Q: What stands out on the binding site of this target, the ribonuclease P protein component from a Chloroflexota bacterium?

A: A phenylalanine on a β-strand, with positively charged arginines nearby. The protein is part of the enzyme that trims the leader from precursor tRNAs. Both the structures and the binding outcomes described here come from a computer model; none is a laboratory measurement.

Target sequence: MNGSAIGVGKAERLKKSSDFRVVLQKGRFWADDLMGIRARPNAQGITRIGLITSKKIGKAVVRNRVKRLLREASKPLPIAPGWDIVIIARQAAAEAPYREIEACLRKLLKRANLLGEDG

Starting binder, a 68-residue minibinder: QPPPGPFTIEEIEAMMDFMKSLDVDVAKIFAQTIMEKLDSGEVSKKQLEEEDGELFEKFMKLYEKLMQ

Modelled complex:
């Protein structure tokens, strides 16, 4: 529609299974003890974030909590525009508090050179 | 922001270790990515075998097992 709304909210959800597959197949990879990320440039100009939780994390309630914490952790981060990112939680994330999930995600994005302030 | 640097042997090792945390369907995709990069010469099979032959053999066995 018009482009004036694009500047509010820096990232959208990655929704289509075909888009997830491309990131998982072609994206670069970084990992730590709580999670890994796969990331690649996109043509949309807006960063899109997808979340994967393995069955190994726990039951659905636990996996949904981890997904919620990852969404909340990603919102305030100054993530560079124009990337498709898939965040993949590991088993250790099941019991991690929010502050540890946020710190881990920030560290991975910094290592990947995906934070706008750390160019 | 510039894209990350070229695909590396360190990235292969990290991906292989991370595959232990994945459901089998996603683990297969990781393994296929590694094989594709080796086949394209982005990180040549010869280079990996020479620099870390143990990692190379470990990957080839893992790949074969996952794809059976």
């Amino acid at each position: 529609m018009n482009g004036s709304a694009i500047g509010v909210g820096k990232a959208e959800r990655l929704k289509k299974s075909s888009d997830f597959r491309v990131v998982l197949q072609k994206g670069r990879f970084w990992a730590d003890d709580l999670m890994g990320i796969r990331a690649r440039p996109n043509a949309q100009g807006i960063t899109r974030i997808g979340l994967i939780t393995s069955k190994k994390i726990g039951k659905a309630v636990v996996r949904n909590r981890v997904k919620r914490l990852l969404r909340e952790a990603s919102k305030p981060l100054p993530i560079a525009p124009g990337w498709d990112i898939v965040i993949i939680a590991r088993q250790a994330a099941a019991e991690a508090p929010y502050r540890e999930i946020e710190a881990c995600l920030r560290k991975l994005l910094k290592r990947a050179n995906l934070l706008g302030e750390d160019g | 922001q510039p894209p990350p640097g070229p695909f590396t042997i360190e990235e292969i090792e990290a991906m292989m270790d991370f595959m232990k945390s994945l459901d089998v369907d996603v683990a297969k995709i990781f393994a296929q990515t590694i094989m594709e990069k080796l086949d394209s010469g982005e990180v040549s099979k010869k280079q990996l075998e020479e620099e870390d032959g143990e990692l190379f053999e470990k990957f080839m066995k893992l790949y074969e097992k996952l794809m059976q």

Q: How does the starting binder sit there?

A: Target Phe29 is that phenylalanine. Around it the binder's first helix places Glu11, Ala14, Met15 and Phe18, and its second helix adds Phe30. Glu11 also forms a salt bridge with target Arg28, and Asp17 forms one with target Arg90. The loop before the first helix runs along Arg28, while the loop after it meets target Ser54, Lys55 and Lys56.

## F18N and I29E

Q: If the F18N, I29E variant were made, would it lose grip on the target?

A: Yes, its grip is predicted to loosen greatly. In the starting design, Phe18 on the first helix lies against target Phe29, Ala31, Met35, Gly36, Ile88 and Arg90, and Ile29 on the second helix covers Leu24 and Gln25. The model finds no reliable placement for the variant. Both edits put polar groups where greasy ones sat, a likely cost, though their shares can't be separated.

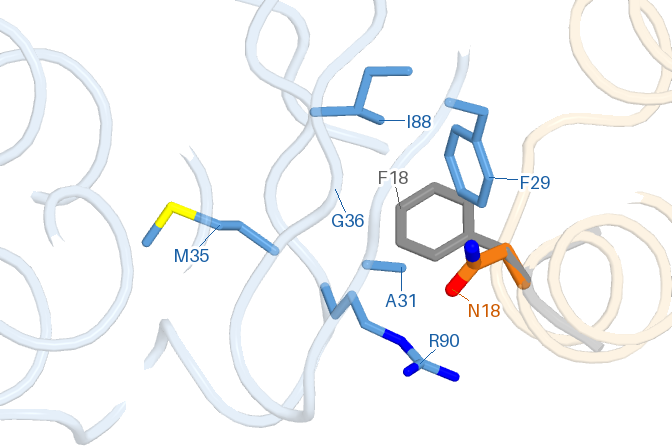
F18N laid onto the earlier design's pose, with the old side chain gray, the new one orange, and target Phe29, Ala31, Met35, Gly36, Ile88 and Arg90 blue. Only one of the repeated predictions is pictured each time, with dashes for its possible hydrogen bonds; only those that persist from model to model count as bonds in the text.

## S21K

Q: Does S21K bring about stronger binding than that of the current lead?

A: No, predicted binding weakens by a wide margin. Ser21, near the end of the first helix, hydrogen-bonds to target Arg90 and rests against it, while its backbone bonds to Ser54. With lysine, the model can't settle on a pose. A likely reason is repulsion, since lysine brings positive charge towards an arginine.

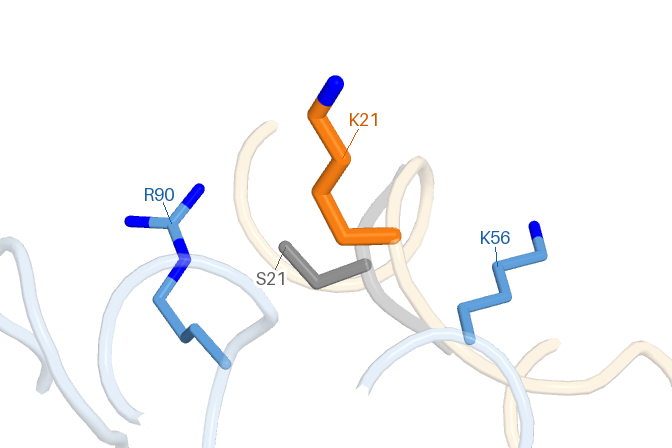
S21K, shown with target Lys56 and Arg90.

## D17E, F18Y and L22Y

Q: Is the D17E, F18Y, L22Y variant predicted to strengthen or weaken binding to the target?

A: Predicted to weaken it, and severely. Before the edits, Asp17 pairs with target Arg90, Phe18 fills the greasy patch around Phe29, and Leu22 uses its backbone to bond to Lys56. Afterwards no trustworthy pose remains. D17E keeps the negative charge, while the two tyrosines add bulk and polarity, which may hurt; the variant doesn't show which edit matters.

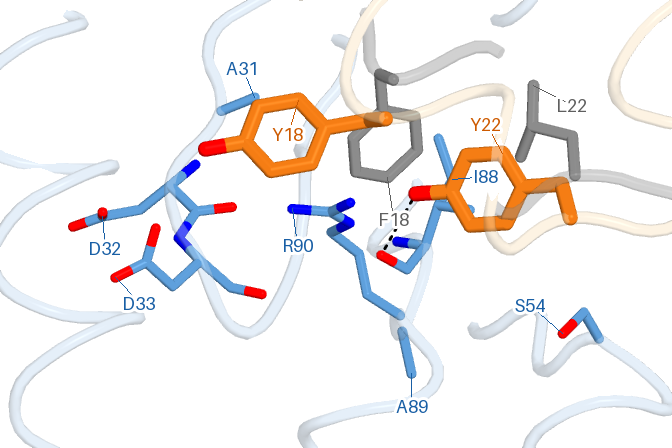
F18Y and L22Y, shown with target Ala31, Asp32, Asp33, Ser54, Ile88, Ala89 and Arg90.

## P4K, F18R and T33I

Q: If the P4K, F18R, T33I variant were made, would it lose grip on the target?

A: Yes, a large loss is predicted. Pro4, in the first loop, touches target Arg28 and Trp30; Phe18 sits in its greasy patch; and the Thr33 side chain, on the second helix, hydrogen-bonds to the backbone of Leu24 and Gln25. The edited binder has no dependable pose. Two of the edits add positive charge near target arginines, which probably counts against them, but all three come together.

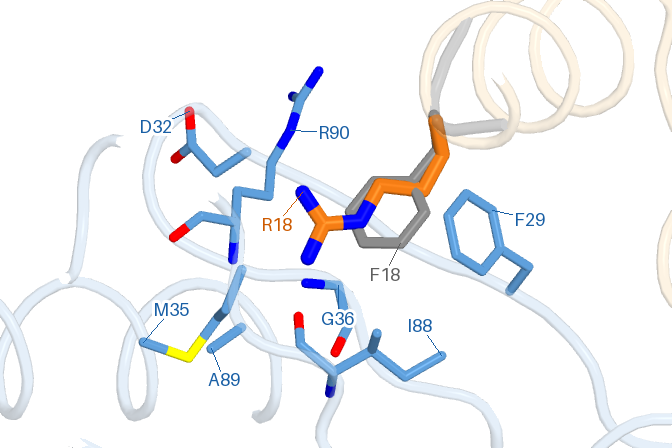
F18R laid onto the earlier design's pose, with target Phe29, Asp32, Met35, Gly36, Ile88, Ala89 and Arg90.

## G5I, M15A and F18R

Q: Does the G5I, M15A, F18R combination bring about stronger binding than that of the current lead?

A: No, the model expects much weaker binding. Gly5 bonds to target Arg28 through its backbone, Met15 lies against Phe29 from the first helix, and Phe18 covers the patch beside it. None of these contacts can be traced with confidence afterwards. Swapping Phe18 for a charged arginine and shrinking Met15 both remove greasy surface, a plausible cause that this mixture can't divide.

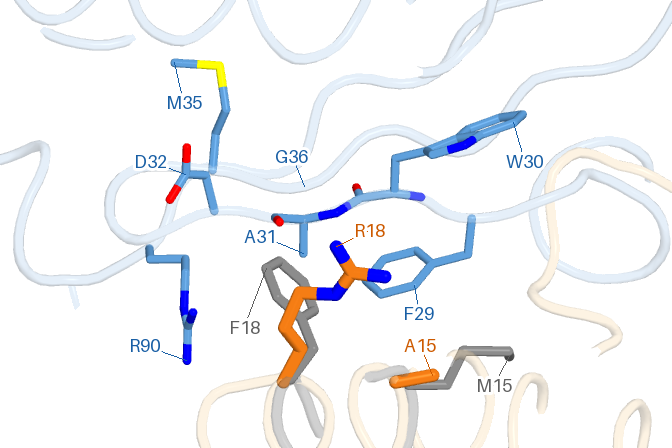
F18R and M15A laid onto the earlier design's pose, with target Phe29, Trp30, Ala31, Asp32, Met35, Gly36 and Arg90.

## D23V and I29N

Q: Is the D23V, I29N variant predicted to strengthen or weaken binding to the target?

A: Predicted to weaken it, again by a lot. Asp23, in the loop between the helices, hydrogen-bonds to target Ser54 and to the backbone of Lys55, while Ile29 covers Leu24 and Gln25. The variant yields no pose worth trusting. Valine's side chain can't hydrogen-bond as aspartate's does, and asparagine is less greasy than isoleucine, so each edit seems mismatched to its spot; neither is tested alone.

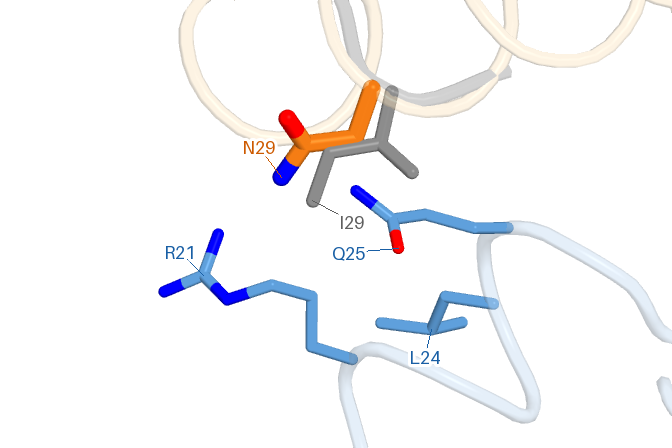
I29N laid onto the earlier design's pose, with target Arg21, Leu24 and Gln25.

## F18I

Q: If the F18I variant were made, would it lose grip on the target?

A: Yes, its predicted grip loosens dramatically, and here a single edit is responsible. Phe18 touches six target residues, from Phe29 and Ala31 to Ile88 and Arg90. Isoleucine is also greasy, yet the model loses confidence in the pose. Greasiness alone therefore seems insufficient; isoleucine is smaller and has no aromatic ring.

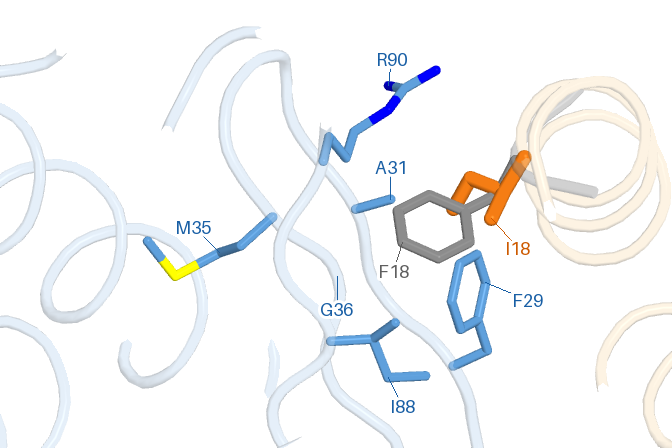
F18I laid onto the earlier design's pose, with target Phe29, Ala31, Met35, Gly36, Ile88 and Arg90.

## P4L and M16V

Q: Does the P4L, M16V pair bring about stronger binding than that of the current lead?

A: Yes, stronger binding is predicted, and both edits are carried forward. The contacts don't explain why. Leu4 only grazes target Arg28 and no longer reaches Trp30, residue 16 on the first helix has no steady contact before or after, and Glu36 loses its salt bridge with target Lys26. Which edit helps remains open.

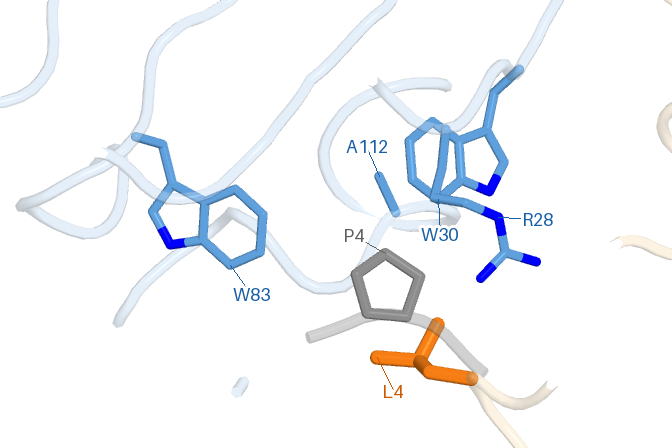
P4L, shown with target Arg28, Trp30, Trp83 and Ala112.

## F18L

Q: Is the F18L variant predicted to strengthen or weaken binding to the target?

A: Predicted to weaken it substantially. Leu18 still meets target Phe29 and Arg90 but gives up Ala31, Met35, Gly36 and Ile88. Elsewhere, Glu11, Ser21 and Leu22 each lose a hydrogen bond to the target. New contacts from Pro2 to Trp83 and Asn113, and from Met15 to Arg38, don't make up for this. Leucine is probably too small to cover the patch as phenylalanine does.

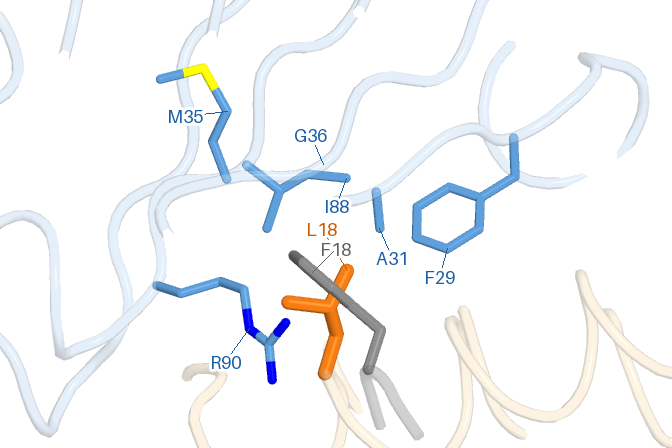
F18L, shown with target Phe29, Ala31, Met35, Gly36, Ile88 and Arg90.

## M15F

Q: If the M15F variant were made, would it lose grip on the target?

A: Yes, a large loss of grip is predicted. Met15 lies against target Phe29, whereas Phe15 makes only marginal contact with it. Leu4 gains Trp30 and Trp83, and Glu11 gains contact with Phe29, without rescuing the prediction. The bulkier ring may fit poorly where a methionine was accommodated.

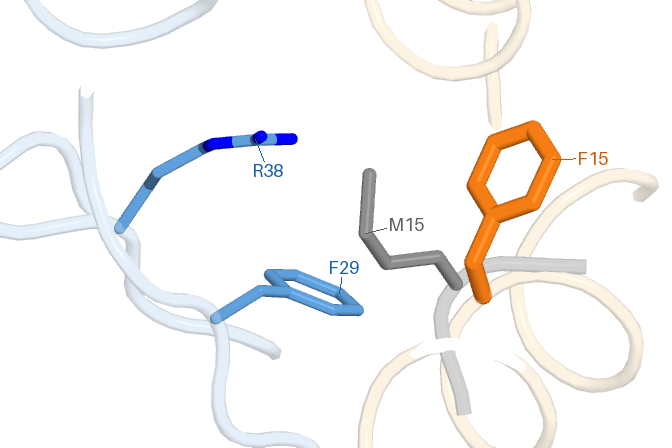
M15F, shown with target Phe29 and Arg38.

## G5S, F18L and F30Y

Q: Does the G5S, F18L, F30Y combination bring about stronger binding than that of the current lead?

A: No, predicted binding drops sharply. Gly5 bonds to target Arg28 through its backbone, Phe18 covers its usual patch, and Phe30, on the second helix, touches Phe29, Arg38 and Ile88. The variant has no clear pose. F18L alone already brings a large predicted loss, so it may account for this one; G5S and F30Y can't be judged here.

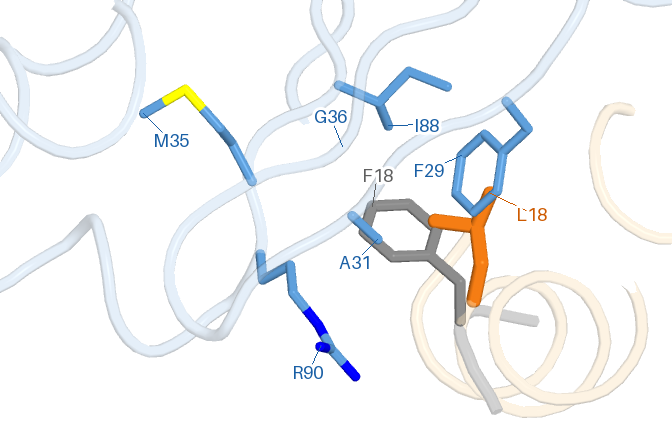
F18L laid onto the earlier design's pose, with target Phe29, Ala31, Met35, Gly36, Ile88 and Arg90.

## S21T

Q: Is the S21T variant predicted to strengthen or weaken binding to the target?

A: Predicted to weaken it, plainly but not drastically. Ser21 hydrogen-bonds to target Arg90 and rests against it; Thr21 does neither, though its backbone bonds to Ser54. Asp23 also loses its bond to the Lys55 backbone. Leu4 gains Trp30 and Trp83, and Glu11 gains contact with Phe29, but the balance is still unfavorable. Threonine's extra bulk may disturb a snug spot.

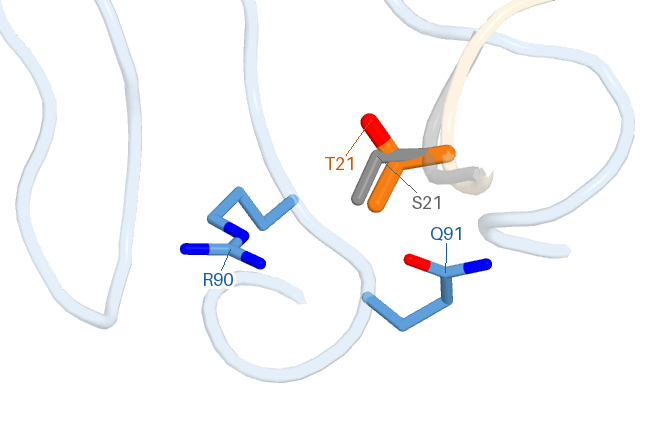
S21T, shown with target Arg90 and Gln91.

## F7Y

Q: If the F7Y variant were made, would it lose grip on the target?

A: No, its grip is predicted to tighten, and the edit is carried forward. Phe7, in the first loop, lies against target Arg28. Tyr7 keeps that contact and adds side-chain hydrogen bonds to the Gly27 backbone and to Arg38. Pro2 also reaches Trp30, Trp83 and Leu114. Tyrosine's polar hydroxyl, on a ring that still suits Arg28, is a reasonable explanation.

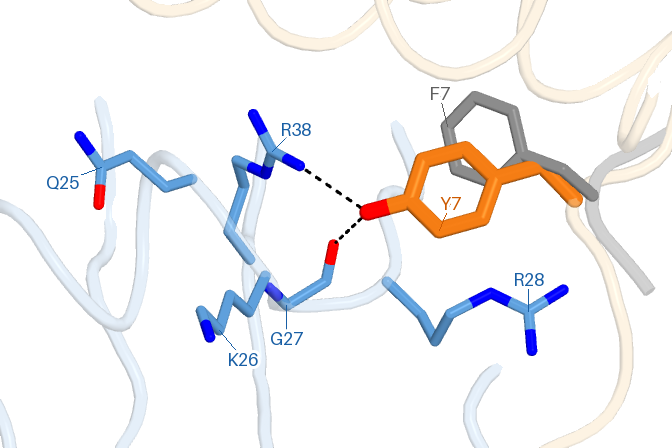
F7Y, shown with target Gln25, Lys26, Gly27, Arg28 and Arg38.

## F18Y

Q: Does F18Y bring about stronger binding than that of the current lead?

A: No, much weaker binding is predicted. This is surprising from the contacts: Tyr18 keeps all six of Phe18's target neighbors and adds side-chain hydrogen bonds to the backbone of Gly36 and Ile88. The contacts don't account for the loss. One possibility is that a polar hydroxyl is costly to bury in a greasy patch.

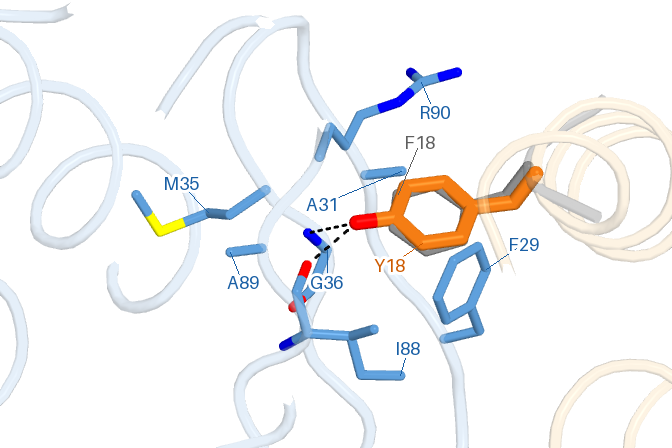
F18Y, shown with target Phe29, Ala31, Met35, Gly36, Ile88, Ala89 and Arg90.

## P6G, E11Y and L22A

Q: Is the P6G, E11Y, L22A variant predicted to strengthen or weaken binding to the target?

A: Predicted to weaken it, by a clear amount. Residue 6 loses its backbone bond to target Arg28, and Ala22 has only faint contact with Lys56. Tyr11 still bonds to the Phe29 backbone and touches its ring, but the salt bridge to Arg28 is gone. Pro2 lets go of Trp30, Trp83 and Leu114, while Ser21, Val26 and Ile29 pick up Lys56, Ile52 and Arg21. Losing a negative charge opposite Arg28 probably hurts, though the edits aren't separated.

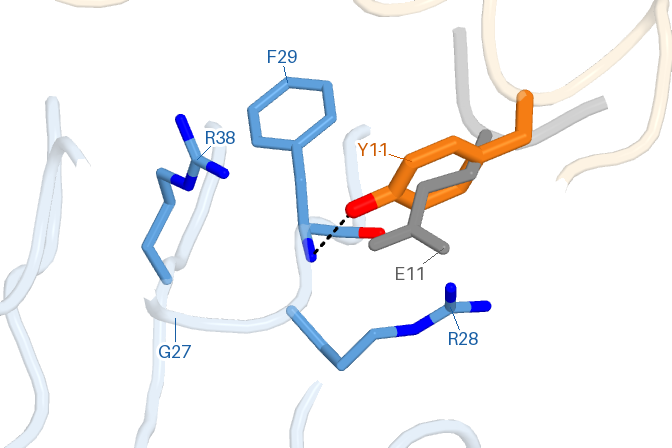
E11Y, shown with target Gly27, Arg28, Phe29 and Arg38.

## Y7F, E13K and D17E

Q: If the Y7F, E13K, D17E variant were made, would it lose grip on the target?

A: No, its grip is predicted to tighten, and all three edits are carried forward. The contacts suggest otherwise: Phe7 keeps target Arg28 but drops the bonds to Gly27 and Arg38, and Glu17 hardly reaches Arg90, so that salt bridge disappears. Residue 13, on the first helix, has no steady contact either way. The gain is unexplained, and no single edit can claim it.

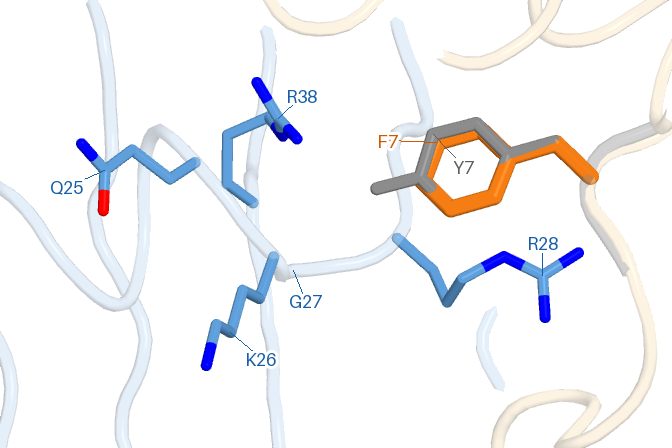
Y7F, shown with target Gln25, Lys26, Gly27, Arg28 and Arg38.

## P6S, F7W and F30Y

Q: Does the P6S, F7W, F30Y combination bring about stronger binding than that of the current lead?

A: No, predicted binding weakens greatly. Pro6 bonds to target Arg28 through its backbone, Phe7 lies against the same arginine, and Phe30 touches Phe29, Arg38 and Ile88. The model can't place the edited binder with confidence. Larger tryptophan and more polar tyrosine may each fit badly, but the mixture leaves the cause open.

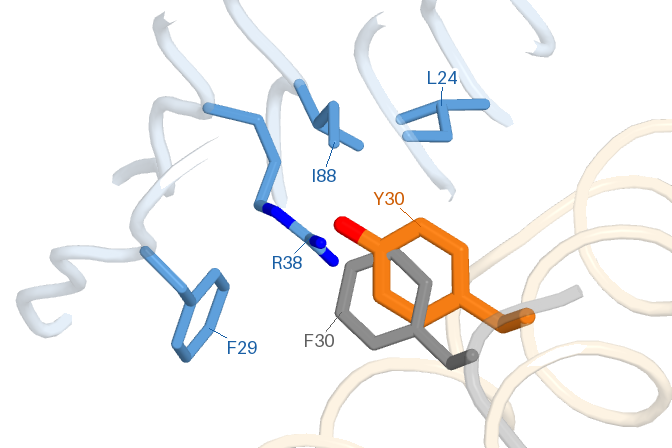
F30Y, shown with target Leu24, Phe29, Arg38 and Ile88.

## The best design and its lessons

Q: Which design comes out best?

A: The Y7F, E13K, D17E variant, which also carries P4L and M16V. Its predicted binding is far stronger than the starting design's, and its modelled interface is confident.

Final binder: QPPLGPFTIEEIKAMVEFMKSLDVDVAKIFAQTIMEKLDSGEVSKKQLEEEDGELFEKFMKLYEKLMQ

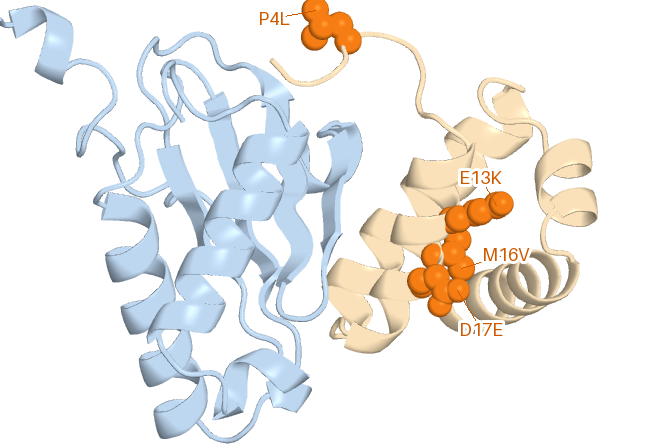
The whole final complex, with the target pale blue, the binder pale orange, and the side chains that differ from the start as orange spheres.

Q: What does this target want from a binder?

A: The predictions favor phenylalanine at position 18 above all, against target Phe29, Ala31, Met35, Gly36, Ile88 and Arg90. Isoleucine, leucine and tyrosine each fail there alone, and asparagine and arginine fail in combinations, so a greasy, unadorned aromatic ring looks best. Position 21 favors small, polar serine beside Arg90; lysine is much worse and threonine moderately so. Position 15 favors methionine over phenylalanine.

Other preferences are less certain. Position 7 seems to suit phenylalanine or tyrosine against Arg28. Glu11 offers a negative charge to Arg28, Asp23 bonds around Ser54 and Lys55, and Ile29 and Phe30 give greasy cover on the second helix; edits at these four positions appear only in weaker mixtures. The salt bridge from position 17 to Arg90 seems dispensable, since the best design lacks it.

What to avoid is added positive charge close to Arg90, and probably near Arg28, along with polar groups in the patch around Phe29. Contact tallies also deserve caution: F18Y gains hydrogen bonds and is predicted to bind far worse, while the final design gives some up and is predicted to bind better.